The starting design is an antibody Fv modelled against the strands of an AAA family ATPase from Bacteroidales, whose sequence here may be a single domain.

Target: MGFYTKVEYHTNEGRIDLVLQTDQYIYIMEFKLNGTAEEALQQIKEKHYALPFEADSRKLLRIGINFSSKTRNIEKWLAED

Starting design: VH: QVQLVQSGAEVKKPGSSVKVSCKASGGTFSISIISWVRQAPGQGLEWMGWIFPVVGSANYAQKFQGRVIITADESSNTAYMELNSLKSEDTAVYYCAKNPSLTPDFKDKSLTIGFDIWGQGTMVTVSS VL: DIVLTQTPLSLPVSLGDQASISCRSSQSLVDSDGNTPLHWYLQKPGQSPKLLIYKVSNRASGVPDRFSGSGSGTDFTLKISRVEAEDLGVYFCSQSLSFSSVTFGAGTKLELK

The two are predicted to dock like this:
């Protein structure tokens, strides 16, 4: 988790790594180090990180990002709505 | 729509450094991947590296490792590329470019789509 | 590093001709999700490159249907069914298979005979 600018958002299920809110969209982001982007997306779903925004009229995008400590770079990025 | 506007042309001496700016308008800068690509006169395109501004993580092509620094300032929606220890071979047009912005209406992974928006280019001339 | 080899390097045409440009990769460009991030750009004289085709065969927004891309694995082709004056310039293929490496072909100059 050493590679992100964090805006923490606390829920009953835990802490979301980053929430970015714009006029039109809500972005929920989760980061992994030496894991998988799929695991990051799954955590967003399993922890119900979108629930605090269910009444919001903006469209929501879930973003899972996996980093590699070997390359010091993004290994994979996945998004779903 | 989204535009990338770069800083003006520069003339540099060998051994010096140059820092080129790339200001994004429109879109969501923080979650855009911004790359730098150069083109020597009459030559092809050469990728130098990229930055993911929301994370602040940058990656560099092996050829430029140790000489290039790519940074981003989210408050001004501006990316920077600094190239150190300039040589005459570094004379080129330097472009910033971005992958498509992610939105719920556009569901493809942006990194598998290539560079849909390019800056106008910045000529850097290195001469003694 | 993944090397992209374009042929031909120069393609003289008359307006109205069909044009075909080849890009060959030194290794397969199929990623773990089954995507093939092989793209085509056009750089007109004095301009920045513009995206034409992404992921082998998908036309970018505003690109005329006379442009088509095809191929798989290591061999890819860009076709222009009827060349117009605005199509003249240098065409580059590019791959973005890995976050740590983006490469371009050397370019193919489409020019009038």
């Amino acid at each position: 988790m050493g590679f992100y600018t964090k805006v923490e958002y606390h829920t009953n299920e835990g802490r979301i790594d980053l929430v970015l809110q714009t006029d039109q969209y809500i972005y929920i982001m989760e980061f992994k180090l030496n894991g998988t982007a799929e695991e990051a997306l799954q955590q967003i779903k399993e922890k119900h990180y979108a629930l605090p925004f269910e009444a919001d009229s903006r469209k929501l995008l879930r973003i899972g990002i996996n980093f590699s400590s070997k390359t010091r770079n993004i290994e994979k990025w996945l998004a779903e709505d | 729509q989204v535009q990338l506007v770069q800083s003006g042309a520069e003339v540099k001496k060998p051994g010096s450094s140059v820092k080129v700016s790339c200001k994004a308008s429109g879109g969501t800068f923080s979650i855009s991947i911004i790359s730098w690509v150069r083109q020597a006169p009459g030559q092809g395109l050469e990728w130098m590296g990229w930055i993911f501004p929301v994370v602040g993580s940058a990656n560099y092509a092996q050829k430029f490792q140790g000489r290039v620094i790519i940074t981003a300032d989210e408050s001004s929606n501006t990316a920077y590329m600094e190239l150190n220890s300039l040589k005459s071979e570094d004379t080129a047009v330097y472009y910033c470019a971005k992958n498509p912005s992610l939105t719920p209406d556009f569901k493809d992974k942006s990194l598998t789509i290539g560079f849909d928006i390019w800056g106008q280019g910045t000529m850097v001339t290195v001469s003694s | 590093d993944i090397v992209l080899t374009q042929t031909p390097l120069s393609l003289p045409v008359s307006l109205g001709d069909q044009a075909s440009i080849s890009c060959r990769s030194s290794q397969s460009l199929v990623d773990s999700d089954g995507n093939t991030p092989l793209h085509w750009y056009l750089q007109k004289p004095g301009q920045s490159p513009k995206l034409l085709i992404y992921k082998v065969s998908n036309r970018a927004s505003g690109v005329p249907d006379r442009f088509s891309g095809s191929g798989s694995g290591t061999d890819f082709t860009l076709k222009i069914s009827r060349v117009e004056a605005e199509d003249l310039g240098v065409y580059f293929c590019s791959q973005s298979l890995s976050f740590s490496s983006v490469t371009f072909g050397a370019g193919t100059k489409l020019e009038l005979k």

Numbering runs sequentially along each chain. Heavy-chain CDR-H1 and CDR-H2 cover a largely hydrophobic target surface that includes M29, F31, I65, F67 and I74, while CDR-H3 reaches target Y25, K59 and W77. The light chain sits by target K76. All structures and effects on binding are computed, with outcomes judged from predicted interfaces rather than measured. Each mutant is compared with the reference, the best design so far.

## Mutant 1

What follows from changing heavy-chain P to H at position 104?

Result: The predicted effect is strongly negative. In CDR-H3, proline rests against target Y25, K59 and L61, whereas the histidine mutant cannot be placed reliably. Proline may supply both a compact surface and a backbone constraint.

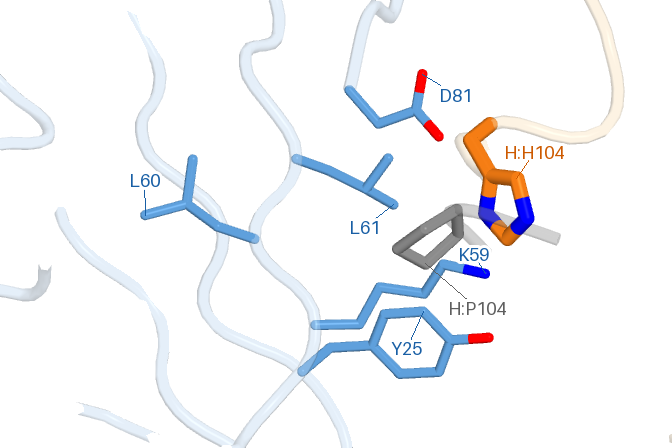
Heavy-chain P to H at position 104, with the old side chain gray, the new one orange, and target Y25, K59 and L61 blue. These views use one predicted model apiece and draw its polar contacts as dashes; a bond that most other predictions lack is treated as absent in the text.

## Mutant 2

How does heavy-chain I to R at position 31 fare?

Result: It ranks far lower. This CDR-H1 isoleucine lies against target Y27 and M29. Arginine leaves the pose uncertain, plausibly because its charge suits that nonpolar patch poorly.

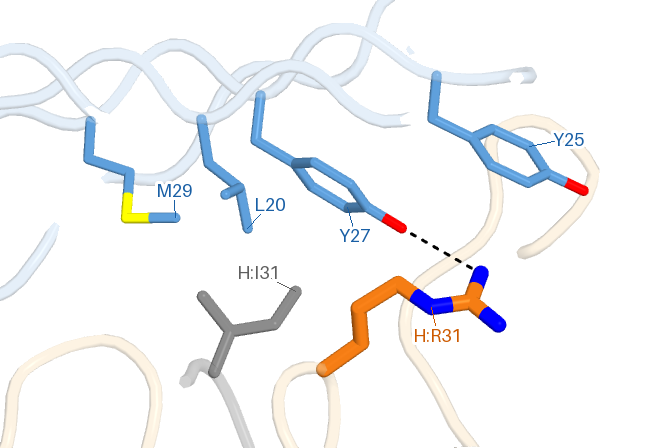
Heavy-chain I to R at position 31, beside target Y27 and M29.

## Mutant 3

What does heavy-chain P to R at position 104 do?

Result: The mutant ranks far lower, with no dependable pose. A long, positive side chain may fit badly where proline meets target Y25, L61 and the similarly positive K59, though losing proline could explain this and the histidine result alike.

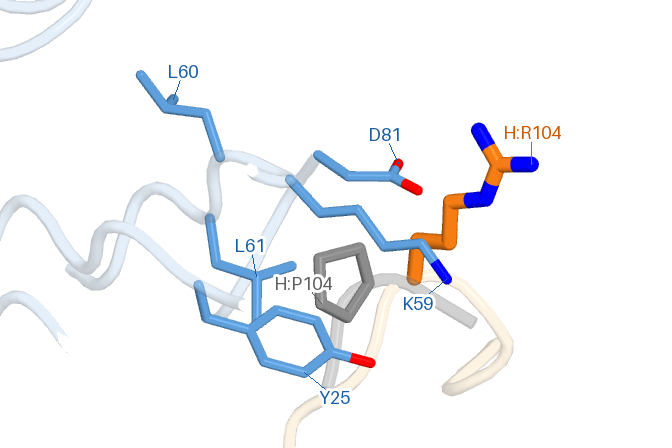
Heavy-chain P to R at position 104, near target Y25, K59 and L61.

## Mutant 4

Where does light-chain D to S at position 33 rank?

Result: It ranks lower. The CDR-L1 aspartate forms a salt bridge with target K76 but also sits near negatively charged E38. Serine gives no clear placement, suggesting that the bridge outweighs the repulsion.

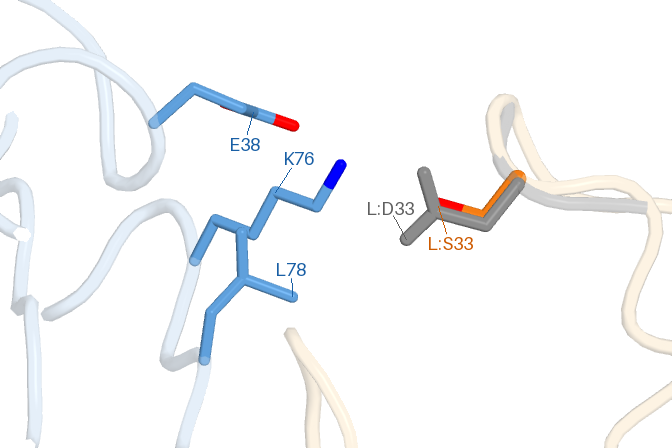
Light-chain D to S at position 33, overlaid on the reference pose by target E38 and K76.

## Mutant 5

What is the effect of heavy-chain L to T at position 102?

Result: The predicted effect is negative. This CDR-H3 leucine contacts target W77 and A79, and its backbone hydrogen-bonds to Y27. The mutant's pose is unresolved; smaller, more polar threonine probably covers this hydrophobic surface less well.

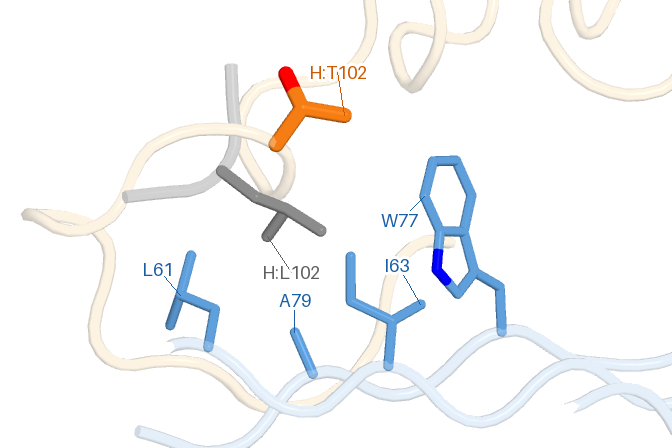
Heavy-chain L to T at position 102, near target W77 and A79.

## Mutant 6

How does heavy-chain L to I at position 102 compare?

Result: It ranks about the same, and the reference stays. Isoleucine keeps the backbone bond to target Y27 and the contact with W77, trading A79 for L61. A similarly sized hydrophobic side chain appears sufficient.

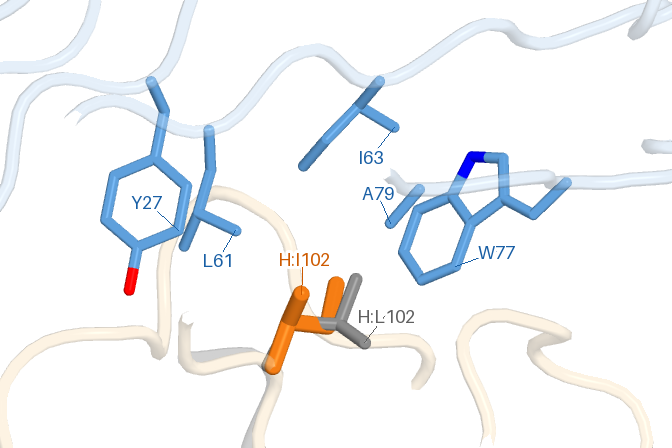
Heavy-chain L to I at position 102, among target Y27, L61, W77 and A79.

## Mutant 7

What happens with light-chain S to R at position 32?

Result: The predicted effect is negative. Serine in CDR-L1 only grazes target K76, and the arginine mutant has no trustworthy pose. Repulsion between the positive side chains is one possible cause.

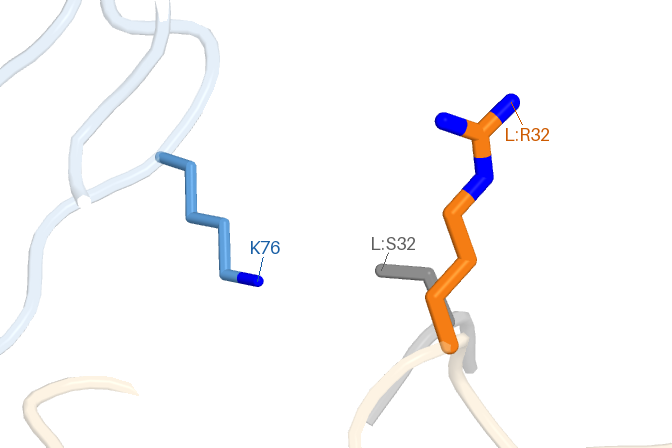
Light-chain S to R at position 32, beside target K76.

## Mutant 8

What comes of combining heavy-chain D to W at position 105, heavy-chain L to F at position 111 and light-chain S to L at position 100?

Result: The combination ranks far lower. In the reference, heavy-chain D105 forms a salt bridge with target K59, heavy-chain L111 meets target W77, and light-chain S100 brushes target N73. The mutant's placement is uncertain. Lost charge or added bulk could be responsible, but no change is isolated.

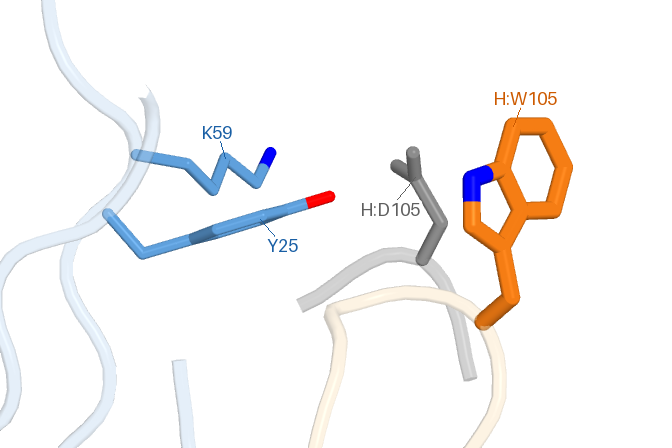
Heavy-chain D to W at position 105, near target Y25 and K59.

## Mutant 9

How does heavy-chain V to W at position 54 fare?

Result: It ranks lower. The CDR-H2 valine scarcely reaches target L18 and M29, while tryptophan lies against both, plus F31 and I65. Heavy-chain L102 also gains target I63. These added contacts do not explain the drop, although the large ring may be awkward to accommodate.

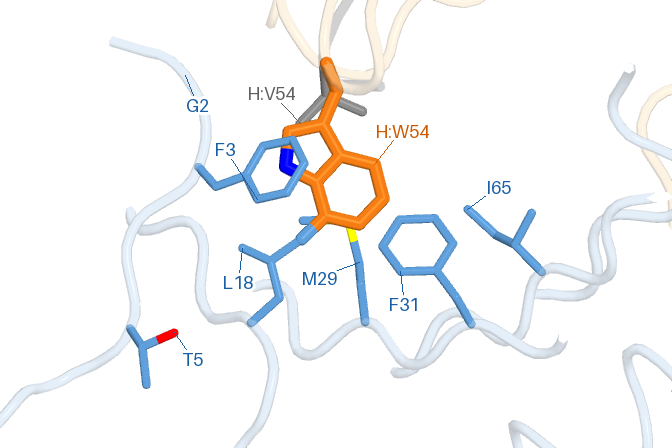
Heavy-chain V to W at position 54, among target L18, M29, F31 and I65.

## Mutant 10

What does heavy-chain T to F at position 103 do?

Result: The predicted effect is strongly negative. Threonine leans on target Y25, and phenylalanine leaves no reliable pose. Its ring may crowd CDR-H3 against the target.

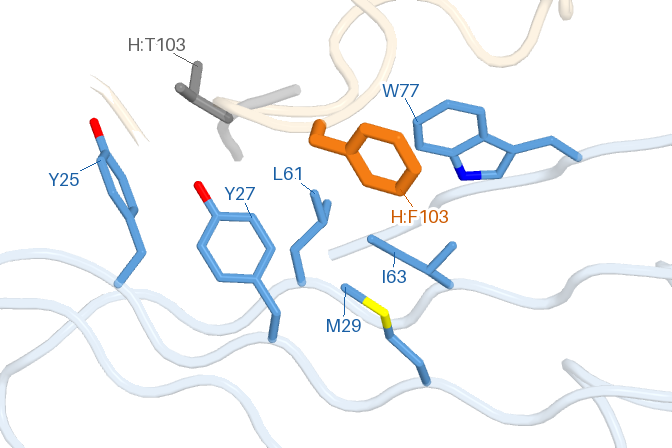
Heavy-chain T to F at position 103, overlaid on the reference pose near target Y25, Y27 and L61.

## Mutant 11

Where does light-chain F to G at position 99 rank?

Result: It ranks far lower. The CDR-L3 phenylalanine lies along target I74, E75 and K76. Glycine leaves the pose in doubt, probably because it removes that surface and loosens the loop.

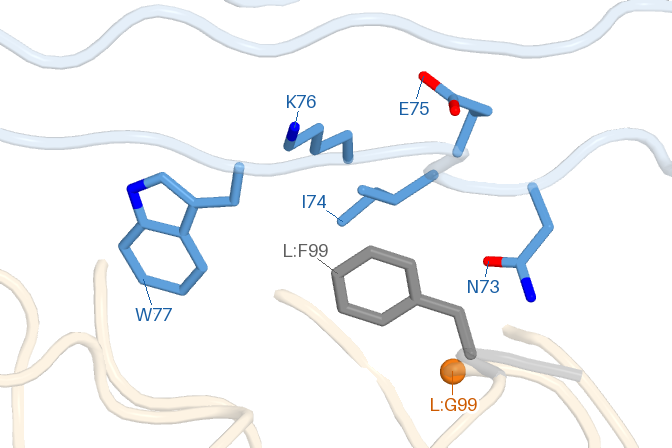
Light-chain F to G at position 99, overlaid on the reference pose by target I74, E75 and K76.

## Mutant 12

What is the effect of heavy-chain W to L at position 50?

Result: The predicted effect is positive, and this mutant becomes the reference. The CDR-H2 tryptophan touches target N73, whereas leucine makes no consistent target contact. Losing a contact does not explain the gain, but less bulk may let neighbours settle: heavy-chain N59 now hydrogen-bonds to the backbone of target I74.

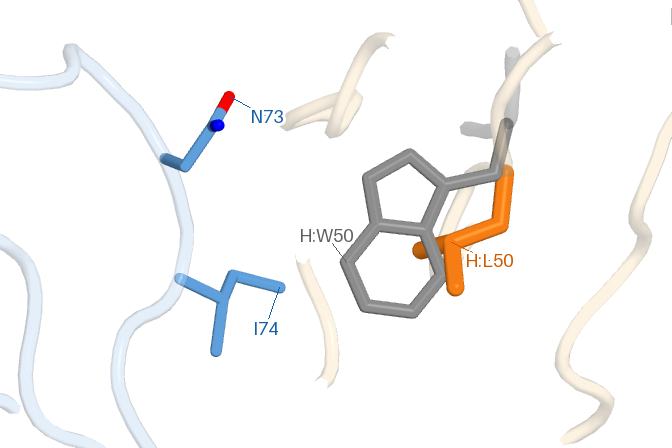
Heavy-chain W to L at position 50, near target N73 and I74.

## Mutant 13

How do heavy-chain S to R at position 30, heavy-chain I to F at position 31 and light-chain S to G at position 32 fare together?

Result: The mutant ranks far lower and cannot be positioned with confidence. In the reference, heavy-chain I31 nestles against target Y27, M29 and I63, while the heavy-chain and light-chain serines skim target L20 and K76, respectively. Disturbing I31 would be consistent with mutant 2, but any of the changes could contribute.

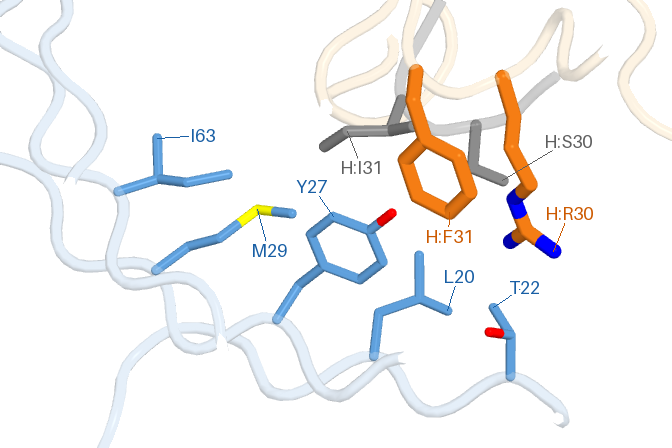
Heavy-chain I to F at position 31 and S to R at position 30, near target L20, Y27 and M29.

## Mutant 14

What follows from the heavy-chain changes N to Q at position 59, L to F at position 102 and P to F at position 104?

Result: The predicted effect is strongly negative. Beforehand, N59 engages target N73 and I74, L102 meets target Y27 and W77, and P104 fits against target Y25 and K59 through L61. No convincing pose remains. The larger side chains may overfill these sites, though their effects cannot be separated.

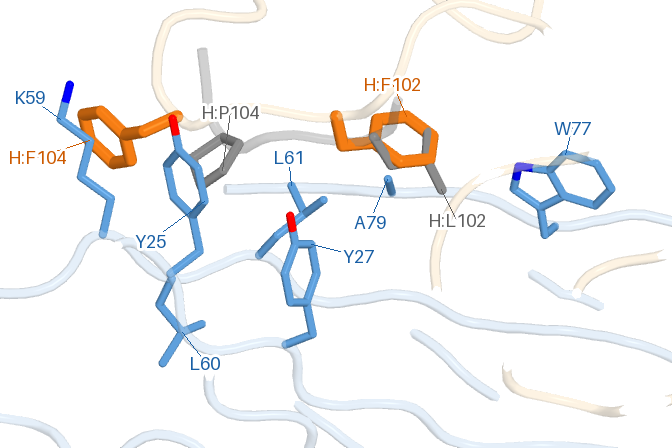
Heavy-chain P to F at position 104 and L to F at position 102, overlaid on the reference pose near target Y25, L61 and W77.

## Mutant 15

What happens with heavy-chain T to M at position 103, heavy-chain D to E at position 105 and light-chain F to V at position 99?

Result: Together they rank lower. Methionine retains target Y25, glutamate keeps the salt bridge to target K59, and heavy-chain L50 gains target W77. Valine holds target W77 but loses I74, E75 and K76, a plausible though unisolated cause.

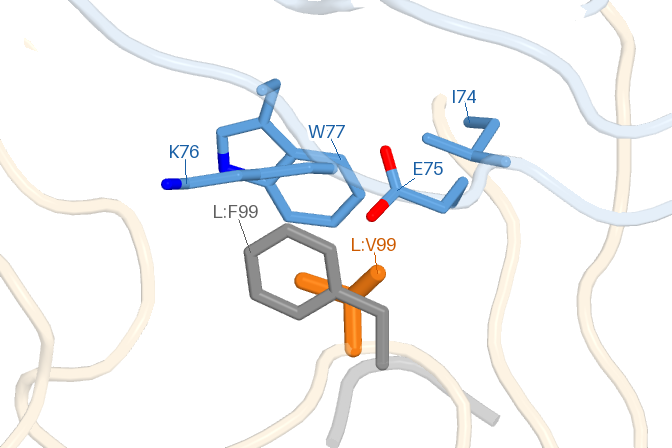
Light-chain F to V at position 99, beside target I74 through W77.

## Mutant 16

How does heavy-chain P to I at position 104 compare?

Result: It ranks far lower. Isoleucine keeps target Y25 and K59 but exchanges L60 and L61 for D81. Heavy-chain D105 loses its salt bridge to target K59, and heavy-chain I31 loses target M29. Since even a nonpolar replacement fares poorly, proline's control of loop shape probably matters.

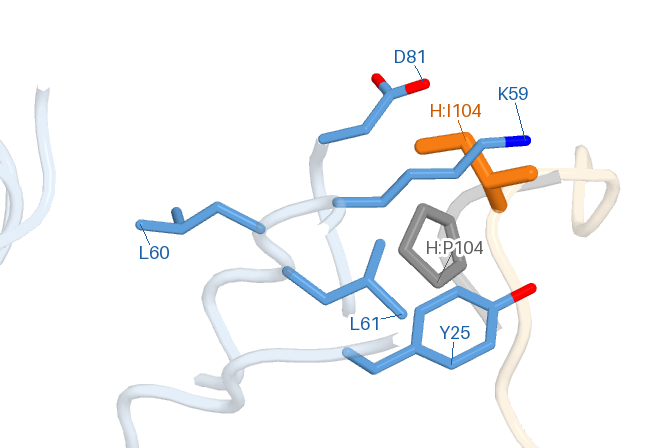
Heavy-chain P to I at position 104, near target Y25, K59 and D81.

## Mutant 17

What comes of the heavy-chain changes T to N at position 28, S to T at position 57 and T to D at position 103?

Result: The predicted effect is positive, and all three enter the reference. Position 28 stays peripheral, brushing target L20 and Y27 as well as T22. With an extra methyl group, position 57 extends from target F67 to N73 and I74. Position 103 gives up target Y25, which now hydrogen-bonds to heavy-chain D105.

Elsewhere in the heavy chain, L50 gains target W77, P104 gains target Y27, and L102 loses its backbone bond to that tyrosine. Fuller CDR-H2 packing or a resettled CDR-H3 may help, but no single change can take the credit.

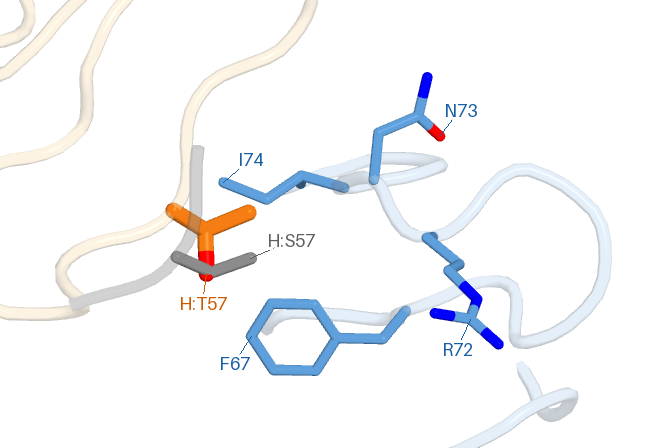
Heavy-chain S to T at position 57, beside target F67, N73 and I74.

## Mutant 18

Where does heavy-chain V to I at position 54 rank?

Result: It ranks higher and becomes the reference. Valine by now contacts target K6 and M29; isoleucine keeps both and adds L18 and L20. One extra carbon seems to fill this hydrophobic space without tryptophan's bulk.

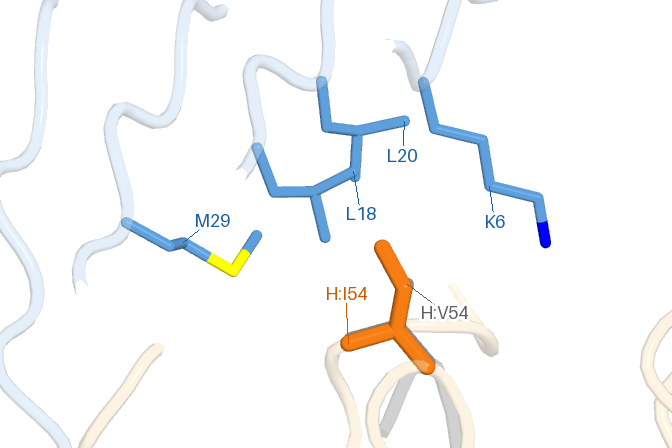
Heavy-chain V to I at position 54, among target K6, L18, L20 and M29.

## The final design

Mutant 18 is the best overall, carrying heavy-chain N28, L50, I54, T57 and D103. It ranks far higher than the start, and its predicted interface is moderately confident.

Final design: VH: QVQLVQSGAEVKKPGSSVKVSCKASGGNFSISIISWVRQAPGQGLEWMGLIFPIVGTANYAQKFQGRVIITADESSNTAYMELNSLKSEDTAVYYCAKNPSLDPDFKDKSLTIGFDIWGQGTMVTVSS VL: DIVLTQTPLSLPVSLGDQASISCRSSQSLVDSDGNTPLHWYLQKPGQSPKLLIYKVSNRASGVPDRFSGSGSGTDFTLKISRVEAEDLGVYFCSQSLSFSSVTFGAGTKLELK

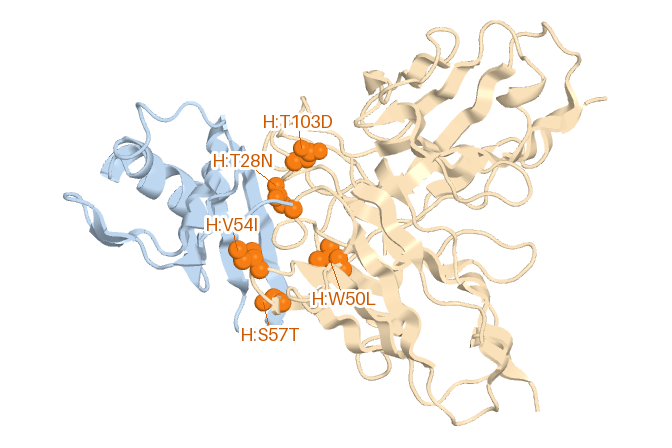
The final complex, with the target pale blue, the binder pale orange and side chains that differ from the start as orange spheres.

## What this target wants

The predictions favor medium-sized aliphatic side chains on the target's hydrophobic strands: isoleucine at heavy-chain positions 31 and 54, and leucine or isoleucine at 102. They also favor heavy-chain P104 by target Y25 and K59, aromatic light-chain F99 along target E75 through W77, and acidic light-chain D33 opposite target K76. Leucine is preferred to tryptophan at heavy-chain position 50, while heavy-chain N28, T57 and D103 are supported only as a set. Heavy-chain I33, F52 and V55 add hydrophobic contacts but are untested.

The predictions argue against replacing heavy-chain P104, shrinking light-chain F99, putting arginine at heavy-chain position 31 or light-chain position 32, and adding large rings at heavy-chain positions 54 or 103. On this surface, fit appears to matter more than extra contact.